Editing a minibinder against a bacterial 4Fe-4S ferredoxin-type protein

The most distinctive residue at this site was a phenylalanine in a loop near the start of the target chain, with several binder side chains gathered around it. It belonged to a bacterial 4Fe-4S ferredoxin-type domain-containing protein, which a 93-residue minibinder faced with four strands and their loops.

The target sequence: MEERKFTEWFGIARDEIDWSPSVEEGKCIGCGVCATACGRGVYRFDYENKVPRVAFPSRCMVACTTCMSLCPSEAIRFTEGEETVREKAQKILKQFNVLAKAKKQLQNKKEELSAG

The starting binder: SLEDVLIEKFVYDNGNASIAILTPDGELVNFNVWRDLDGKPSAHQSGNGPHSSEEALKELIEIVKSSKSREELEKRLEKFAKKYAKKILKKLQ

Structure prediction before any mutation:
Amino acid sequence: MEERKFTEWFGIARDEIDWSPSVEEGKCIGCGVCATACGRGVYRFDYENKVPRVAFPSRCMVACTTCMSLCPSEAIRFTEGEETVREKAQKILKQFNVLAKAKKQLQNKKEELSAG
Amino acid sequence: SLEDVLIEKFVYDNGNASIAILTPDGELVNFNVWRDLDGKPSAHQSGNGPHSSEEALKELIEIVKSSKSREELEKRLEKFAKKYAKKILKKLQ
């Protein structure tokens, strides 16, 4: 199923990763380019109000900014405040490296650390 | 080494495609291909890894444009991803 395809990112549960677009509706001009360019179906489009809705945020490809780069009115963000998209992506990747190493060490010590 | 690079490649039902390349050093490169408002294949790179040349994006667009089946497209995109991963690894020496 399509939903199961997007539940993991390189073996990490995707819903544990905070990466998805947000749309500032006051800046949006209603063109729909973001929804048509996104192949993962992150957006649904509200044709009555002519605005995209982020319907499936966890389908978004981690560190992807294609919709933001296409937006003619600069209405799409991935970060808050002063944080850059590069900084946010680097934090996610650093956490990924820690998790991968921790899982390996935990498995290596399974006999020592098992509660059962 | 190239064996430690992780690649996720996806061809979507609407004909768009994406590639994600994650190196063991934590560099992530995403490519997206879609059809623009004129129906023309377009490409974009994102992620925190090194920027590609315009030639890399043009190659990706040509693969999408000239492939005659989904199977051919997926095979050529995988080859592209591995080739580009080698370029990333050489830059990070």
């Amino acid at each position: 199923m399509e939903e199961r395809k997007f539940t993991e990112w390189f073996g990490i549960a995707r819903d544990e990763i905070d990466w998805s677009p947000s749309v500032e509706e006051g800046k949006c001009i209603g063109c729909g380019v973001c929804a048509t360019a996104c192949g993962r179906g992150v957006y649904r489009f509200d044709y009555e109000n002519k605005v995209p809705r982020v319907a499936f945020p966890s389908r978004c490809m981690v560190a992807c900014t294609t919709c933001m780069s296409l937006c003619p009115s600069e209405a799409i963000r991935f970060t808050e405040g002063e944080e850059t998209v590069r900084e946010k992506a680097q934090k996610i990747l650093k956490q990924f490296n820690v998790l991968a190493k921790a899982k390996k060490q935990l498995q290596n010590k399974k006999e020592e650390l098992s509660a059962g | 080494s190239l064996e430690d690079v992780l690649i996720e490649k996806f061809v979507y039902d609407n004909g768009n495609a994406s590639i994600a390349i994650l190196t063991p050093d934590g560099e992530l490169v995403n490519f997206n291909v879609w059809r623009d408002l004129d129906g023309k294949p377009s490409a974009h790179q994102s992620g925190n890894g090194p920027h590609s040349s315009e030639e890399a994006l043009k190659e990706l667009i040509e693969i999408v444009k000239s492939s005659k089946s989904r199977e051919e497209l997926e095979k050529r995109l995988e080859k592209f991803a591995k080739k580009y991963a080698k370029k990333i690894l050489k830059k990070l020496q």

Nobody measured binding here; every structure and outcome was a computed prediction. Each mutant was compared with the template, meaning the best design up to that point.

1. We begin in strand 1 of the binder, with Glu8Ile. The glutamate lay against target Phe10 and hydrogen-bonded to its backbone. The mutant ranked far worse. It could not be placed on the target with confidence, so we can only suspect that the missing hydrogen bond, which an isoleucine side chain cannot make, was responsible.

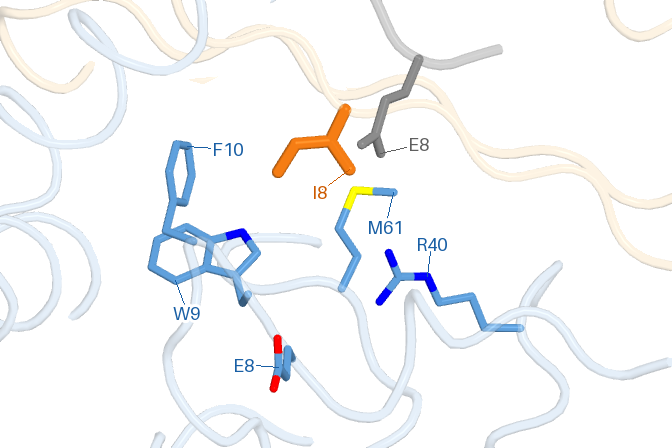
Glu8Ile is shown with the old side chain in gray, the new one in orange, and target Glu8, Trp9, Phe10, Arg40 and Met61 in blue. Dashes in these pictures mark polar contacts in a single prediction; the description keeps to bonds found in a majority of the models.

2. His51Phe changed a loop residue that had no consistent contact with the target. This edit was predicted to be tolerated, and the template stayed. Phenylalanine found no lasting partner either. Elsewhere, binder Leu6 reached target Gln105 while contacts with target Phe6 and Val33 lapsed, with no evident net effect.

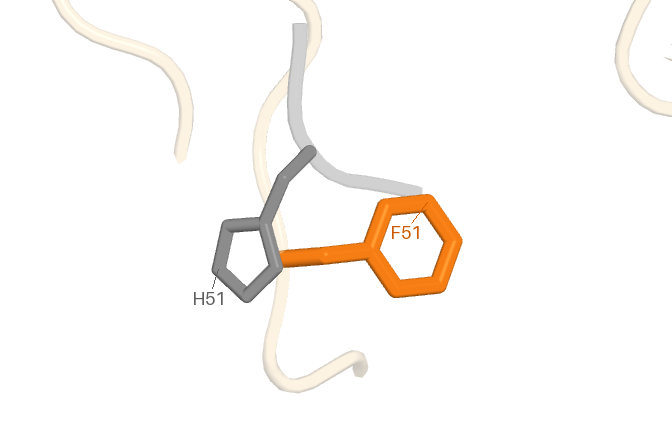
His51Phe is shown with no target residue near enough to draw.

3. In strand 3, Gly26Arg replaced a glycine that only grazed target Leu93. The ranking hardly moved, and glycine was retained. The arginine rested against target Leu93 and Asn97, but extra contact with that helix apparently added little.

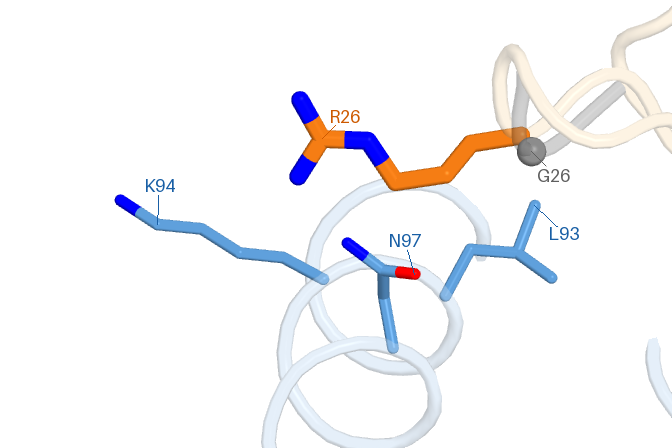
Gly26Arg appears beside target Leu93, Lys94 and Asn97.

4. Pro50Glu altered a loop proline that made no regular contact with the target. This mutant ranked higher and became the template. The glutamate leaned on target Arg86, while nearby binder Asn48 gained contact with target Ala89 and a backbone hydrogen bond to target Gln90. Replacing the rigid proline may have let the loop settle against this helix.

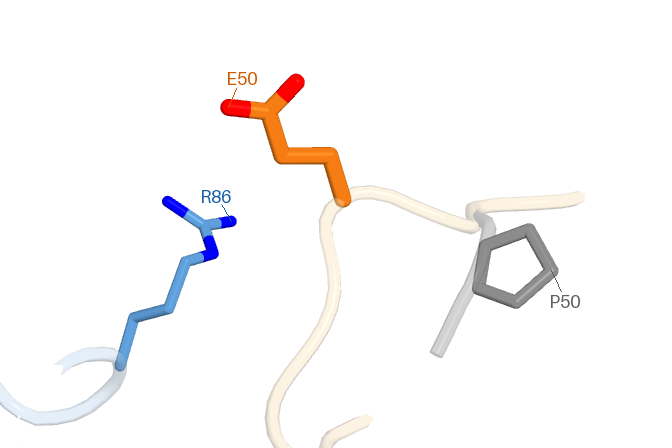
Pro50Glu is shown near target Arg86, with the old binder laid onto the new pose.

5. Asn30Met took us back to strand 3, where the asparagine touched target Met61 and hydrogen-bonded to the backbone of target Val62 and Ala63. The edit was predicted to be damaging and was dropped. Methionine contacted target Met61, Ala63 and Cys64 without those bonds. Perhaps its long side chain fitted poorly so close to the target's backbone.

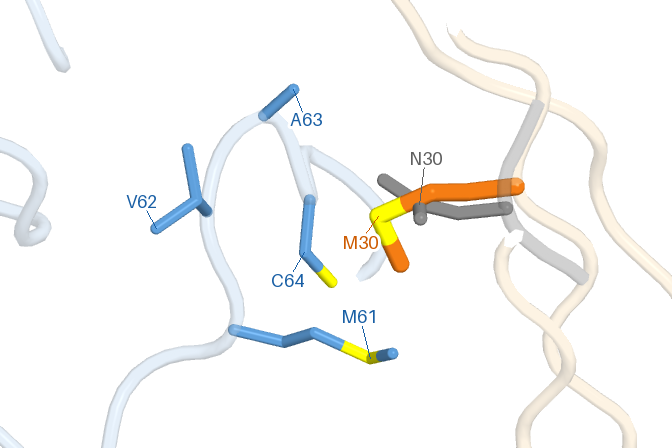
Asn30Met is drawn with target Met61, Val62, Ala63 and Cys64.

6. Tyr12Gly removed a strand 1 side chain that lay against target Phe6, Gly39 and Arg40 and hydrogen-bonded to that arginine. The mutant ranked better, so the template now carried Gly12 alongside Glu50. Glycine merely brushed target Gly39, but binder Phe10 gained contact with target Arg40, and binder Ser18 formed a hydrogen bond to it. Binder Asn48 lost its bond to target Gln90. The bulky tyrosine had plausibly kept Arg40 from these other partners.

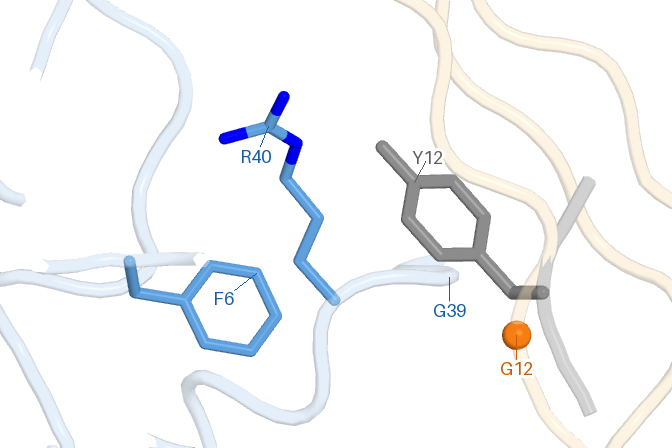
Tyr12Gly appears with target Phe6, Gly39 and Arg40.

7. The binder's own Phe10, in strand 1, touched target Lys5, Phe6, Gly39 and Arg40, and here the edit was Phe10Met. It ranked level with the template and was not adopted. Methionine kept all of these partners except Gly39, suggesting that a flexible hydrophobic chain could stand in for the ring.

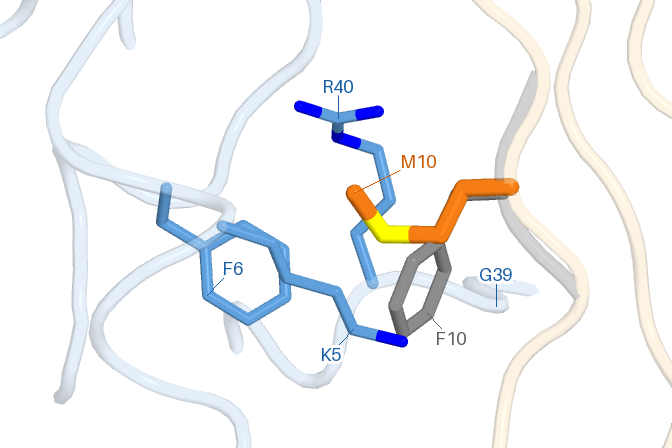
Phe10Met is shown among target Lys5, Phe6, Gly39 and Arg40.

8. Asn16Arg, in strand 2, replaced a residue that hydrogen-bonded to the backbone of target Thr36 and Ala37. The change was predicted to be tolerated, leaving the template as it was. Arginine bonded to the backbone of target Thr36 and Cys38 and touched Gly39, while binder Glu8 picked up target Trp9. Either donor could apparently serve this stretch of backbone.

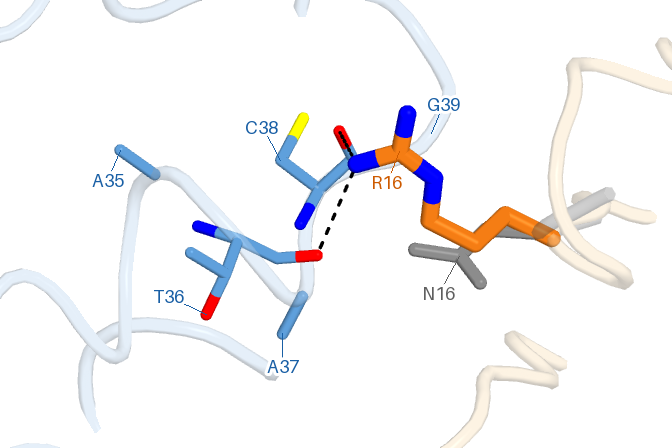
Asn16Arg is drawn alongside target Ala35, Thr36, Ala37, Cys38 and Gly39.

9. Further along that strand came Ser18Glu. The serine hydrogen-bonded to target Arg40 and touched both it and target Met61. This mutant ranked lower and was set aside. Glutamate kept both neighbours and even formed a salt bridge with Arg40, and binder Asn16 gained contact with target Gly39. The contacts did not explain the decline, though fitting a larger, charged group here may have been costly.

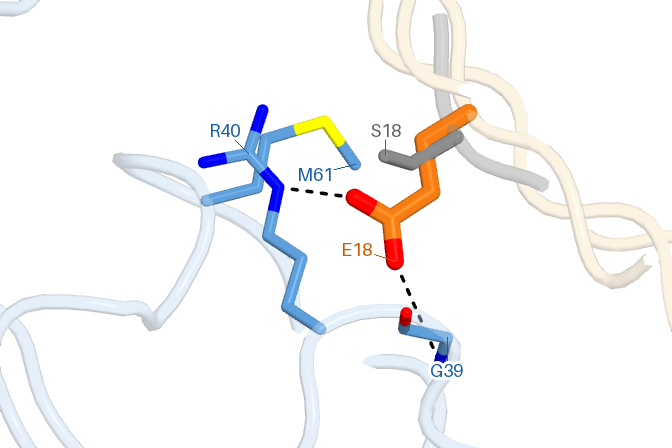
Ser18Glu appears with target Gly39, Arg40 and Met61.

10. Glu8Thr revisited the glutamate that rested on target Phe10 and bonded to its backbone. The result ranked worse, so glutamate stayed. Threonine still touched target Phe10, but the hydrogen bond was gone, and binder Ala20 lost contact with the same residue. Although polar, threonine was probably too short to reach the backbone.

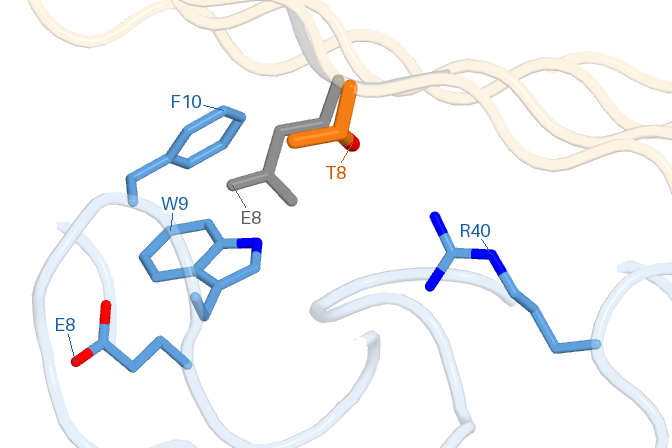
Glu8Thr is shown with target Glu8, Trp9, Phe10 and Arg40.

11. Next door in strand 1, Ile7Arg changed a residue that scarcely reached target Phe10. It was predicted to be severely damaging and was discarded. Arginine made equally little contact, but the binder shifted on the target: its Leu6 and Ala20 came away from target Phe10, and its Asn16 lost the bond to target Ala37. The isoleucine may have supported the binder's own fold in a way that a charged residue could not.

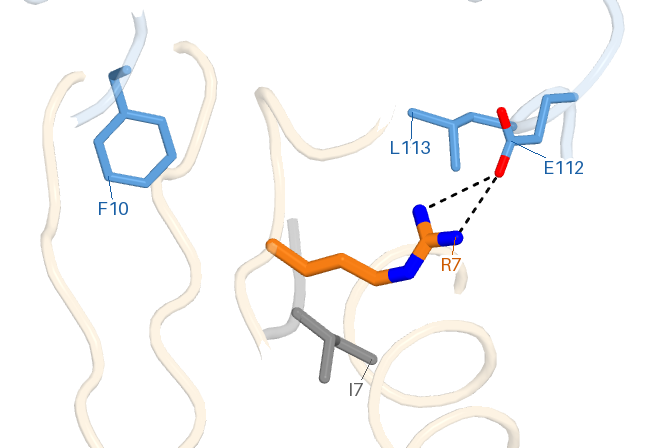
Ile7Arg is drawn with target Phe10, Glu112 and Leu113.

12. Asn30Val again replaced the asparagine that touched target Met61 and bonded to the backbone of target Val62 and Ala63. The mutant ranked about the same, and the template was unchanged. Valine sat against target Met61 and Cys64. Binder Glu8 gained a salt bridge with target Arg40 and contact with Met61, and binder Leu28 reached target Ala63, while binder Ser18 and Ala20 left target Met61 and Phe10, respectively. So the asparagine's hydrogen bonds seemed dispensable, and methionine's trouble was more likely its length.

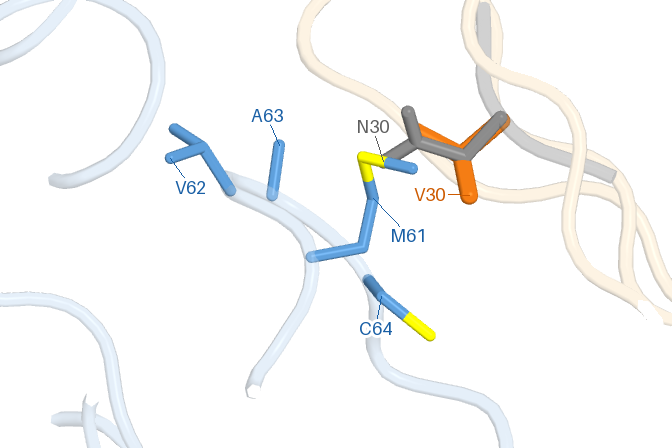
Asn30Val appears beside target Met61, Val62, Ala63 and Cys64.

13. Glu8Arg reversed the charge of the residue that bonded to the backbone of target Phe10. This mutant ranked far lower and went no further. Arginine touched Phe10 without that bond, and binder Asn16 switched a backbone bond from target Ala37 to Cys38. The three replacements together pointed to the glutamate's hydrogen bond, and a positive charge near target Arg40 may have added to the cost.

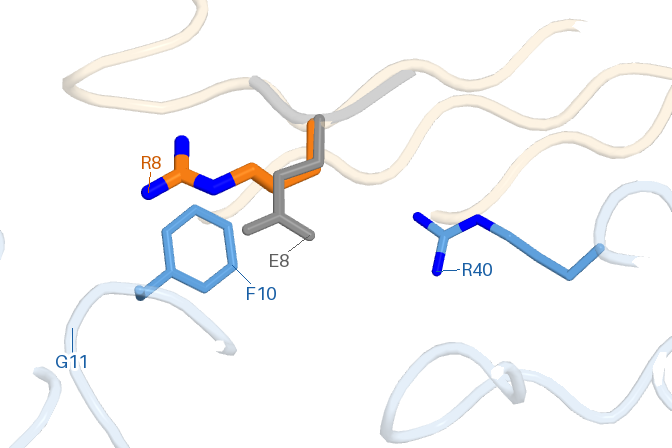
Glu8Arg is shown with target Phe10, Gly11 and Arg40, with the old binder laid onto the new pose.

14. Leu28Ile reshaped a strand 3 side chain nestled among target Trp9, Val62 and Leu93. The swap was predicted to be tolerated but was not carried forward. Isoleucine kept those partners and added target Ala63, amid scattered gains and losses elsewhere, including loss of the bond from binder His44 to target Ser69. This hydrophobic patch seemed to accept either shape.

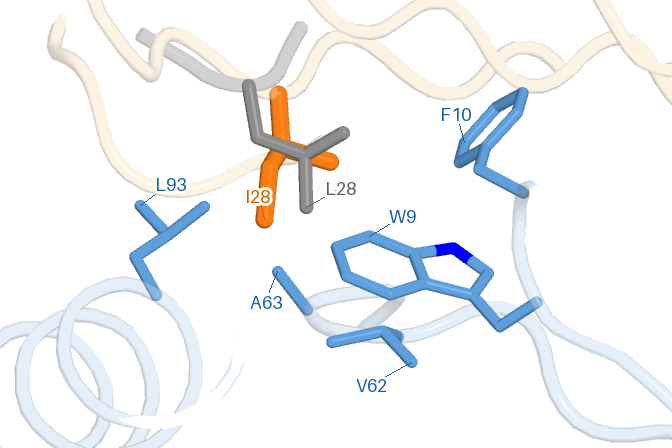
Leu28Ile is drawn among target Trp9, Phe10, Val62, Ala63 and Leu93.

15. Glu50Leu changed the loop glutamate, which in this template both touched target Arg86 and formed a salt bridge with it. The ranking held steady, and glutamate remained. Leucine kept the contact without the salt bridge. The earlier gain at this position therefore probably owed more to side-chain contact, or to removing proline, than to charge.

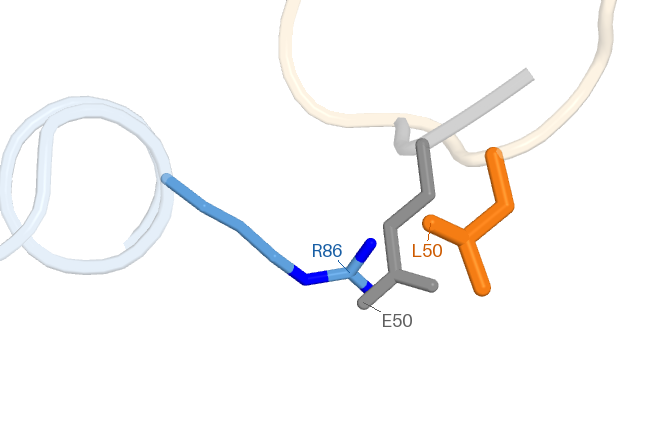
Glu50Leu appears next to target Arg86.

16. Ala20Thr enlarged a strand 2 residue that lay against target Phe10 and Met61. The edit was predicted to be damaging, and alanine stayed. Threonine kept target Phe10 but lost Met61, although binder Glu8 gained a salt bridge with target Arg40, and binder Leu22 and Leu28 reached target Trp9 and Ala63, respectively. A branched, polar side chain presumably suited this small hydrophobic space poorly.

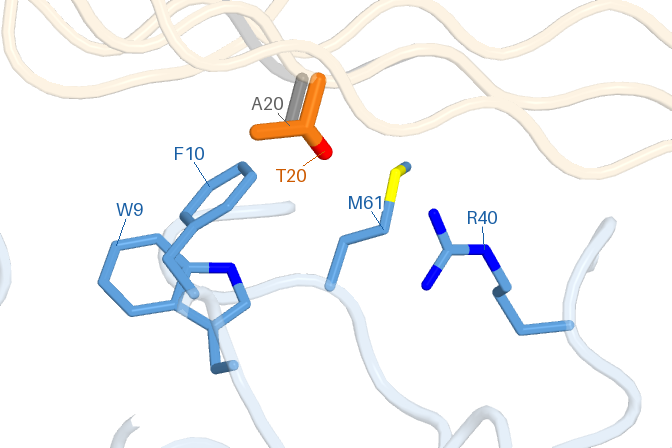
Ala20Thr is shown with target Trp9, Phe10, Arg40 and Met61.

The best design overall combined Pro50Glu and Tyr12Gly. It ranked far higher than the starting binder, and its interface was predicted with confidence.

Its sequence: SLEDVLIEKFVGDNGNASIAILTPDGELVNFNVWRDLDGKPSAHQSGNGEHSSEEALKELIEIVKSSKSREELEKRLEKFAKKYAKKILKKLQ

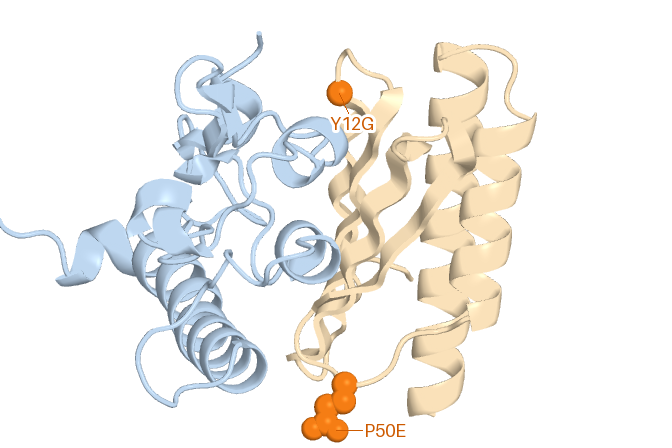
The whole final complex is shown with the target in pale blue, the binder in pale orange, and side chains that differ from the start as orange spheres.

So what did this target want from a binder? Around target Phe10, the predictions favored glutamate at binder position 8, bonded to the backbone, and a small alanine at 20, with binder Leu6 and Leu22 adding hydrophobic contact. Around target Arg40, they favored glycine over tyrosine at binder position 12, serine at 18, and phenylalanine or methionine at 10.

Other binder positions were more permissive. The predictions accepted either hydrogen-bond donor tried at 16, leucine or isoleucine at 28, and a compact asparagine or valine at 30. At 50, they favored a side chain that reached target Arg86, charged or not. Binder Asn32, Trp34 and His44 gathered around target Thr66, and binder Gly47 paired its backbone with that of target Ala63, but these positions were never edited, so their preferences remained untested.

The predictions argued against replacing binder Glu8, and against arginine at 7, glutamate at 18, threonine at 20 or methionine at 30. Near target Arg40 and Met61, they tended to favor compact side chains, even where a larger one offered more contact.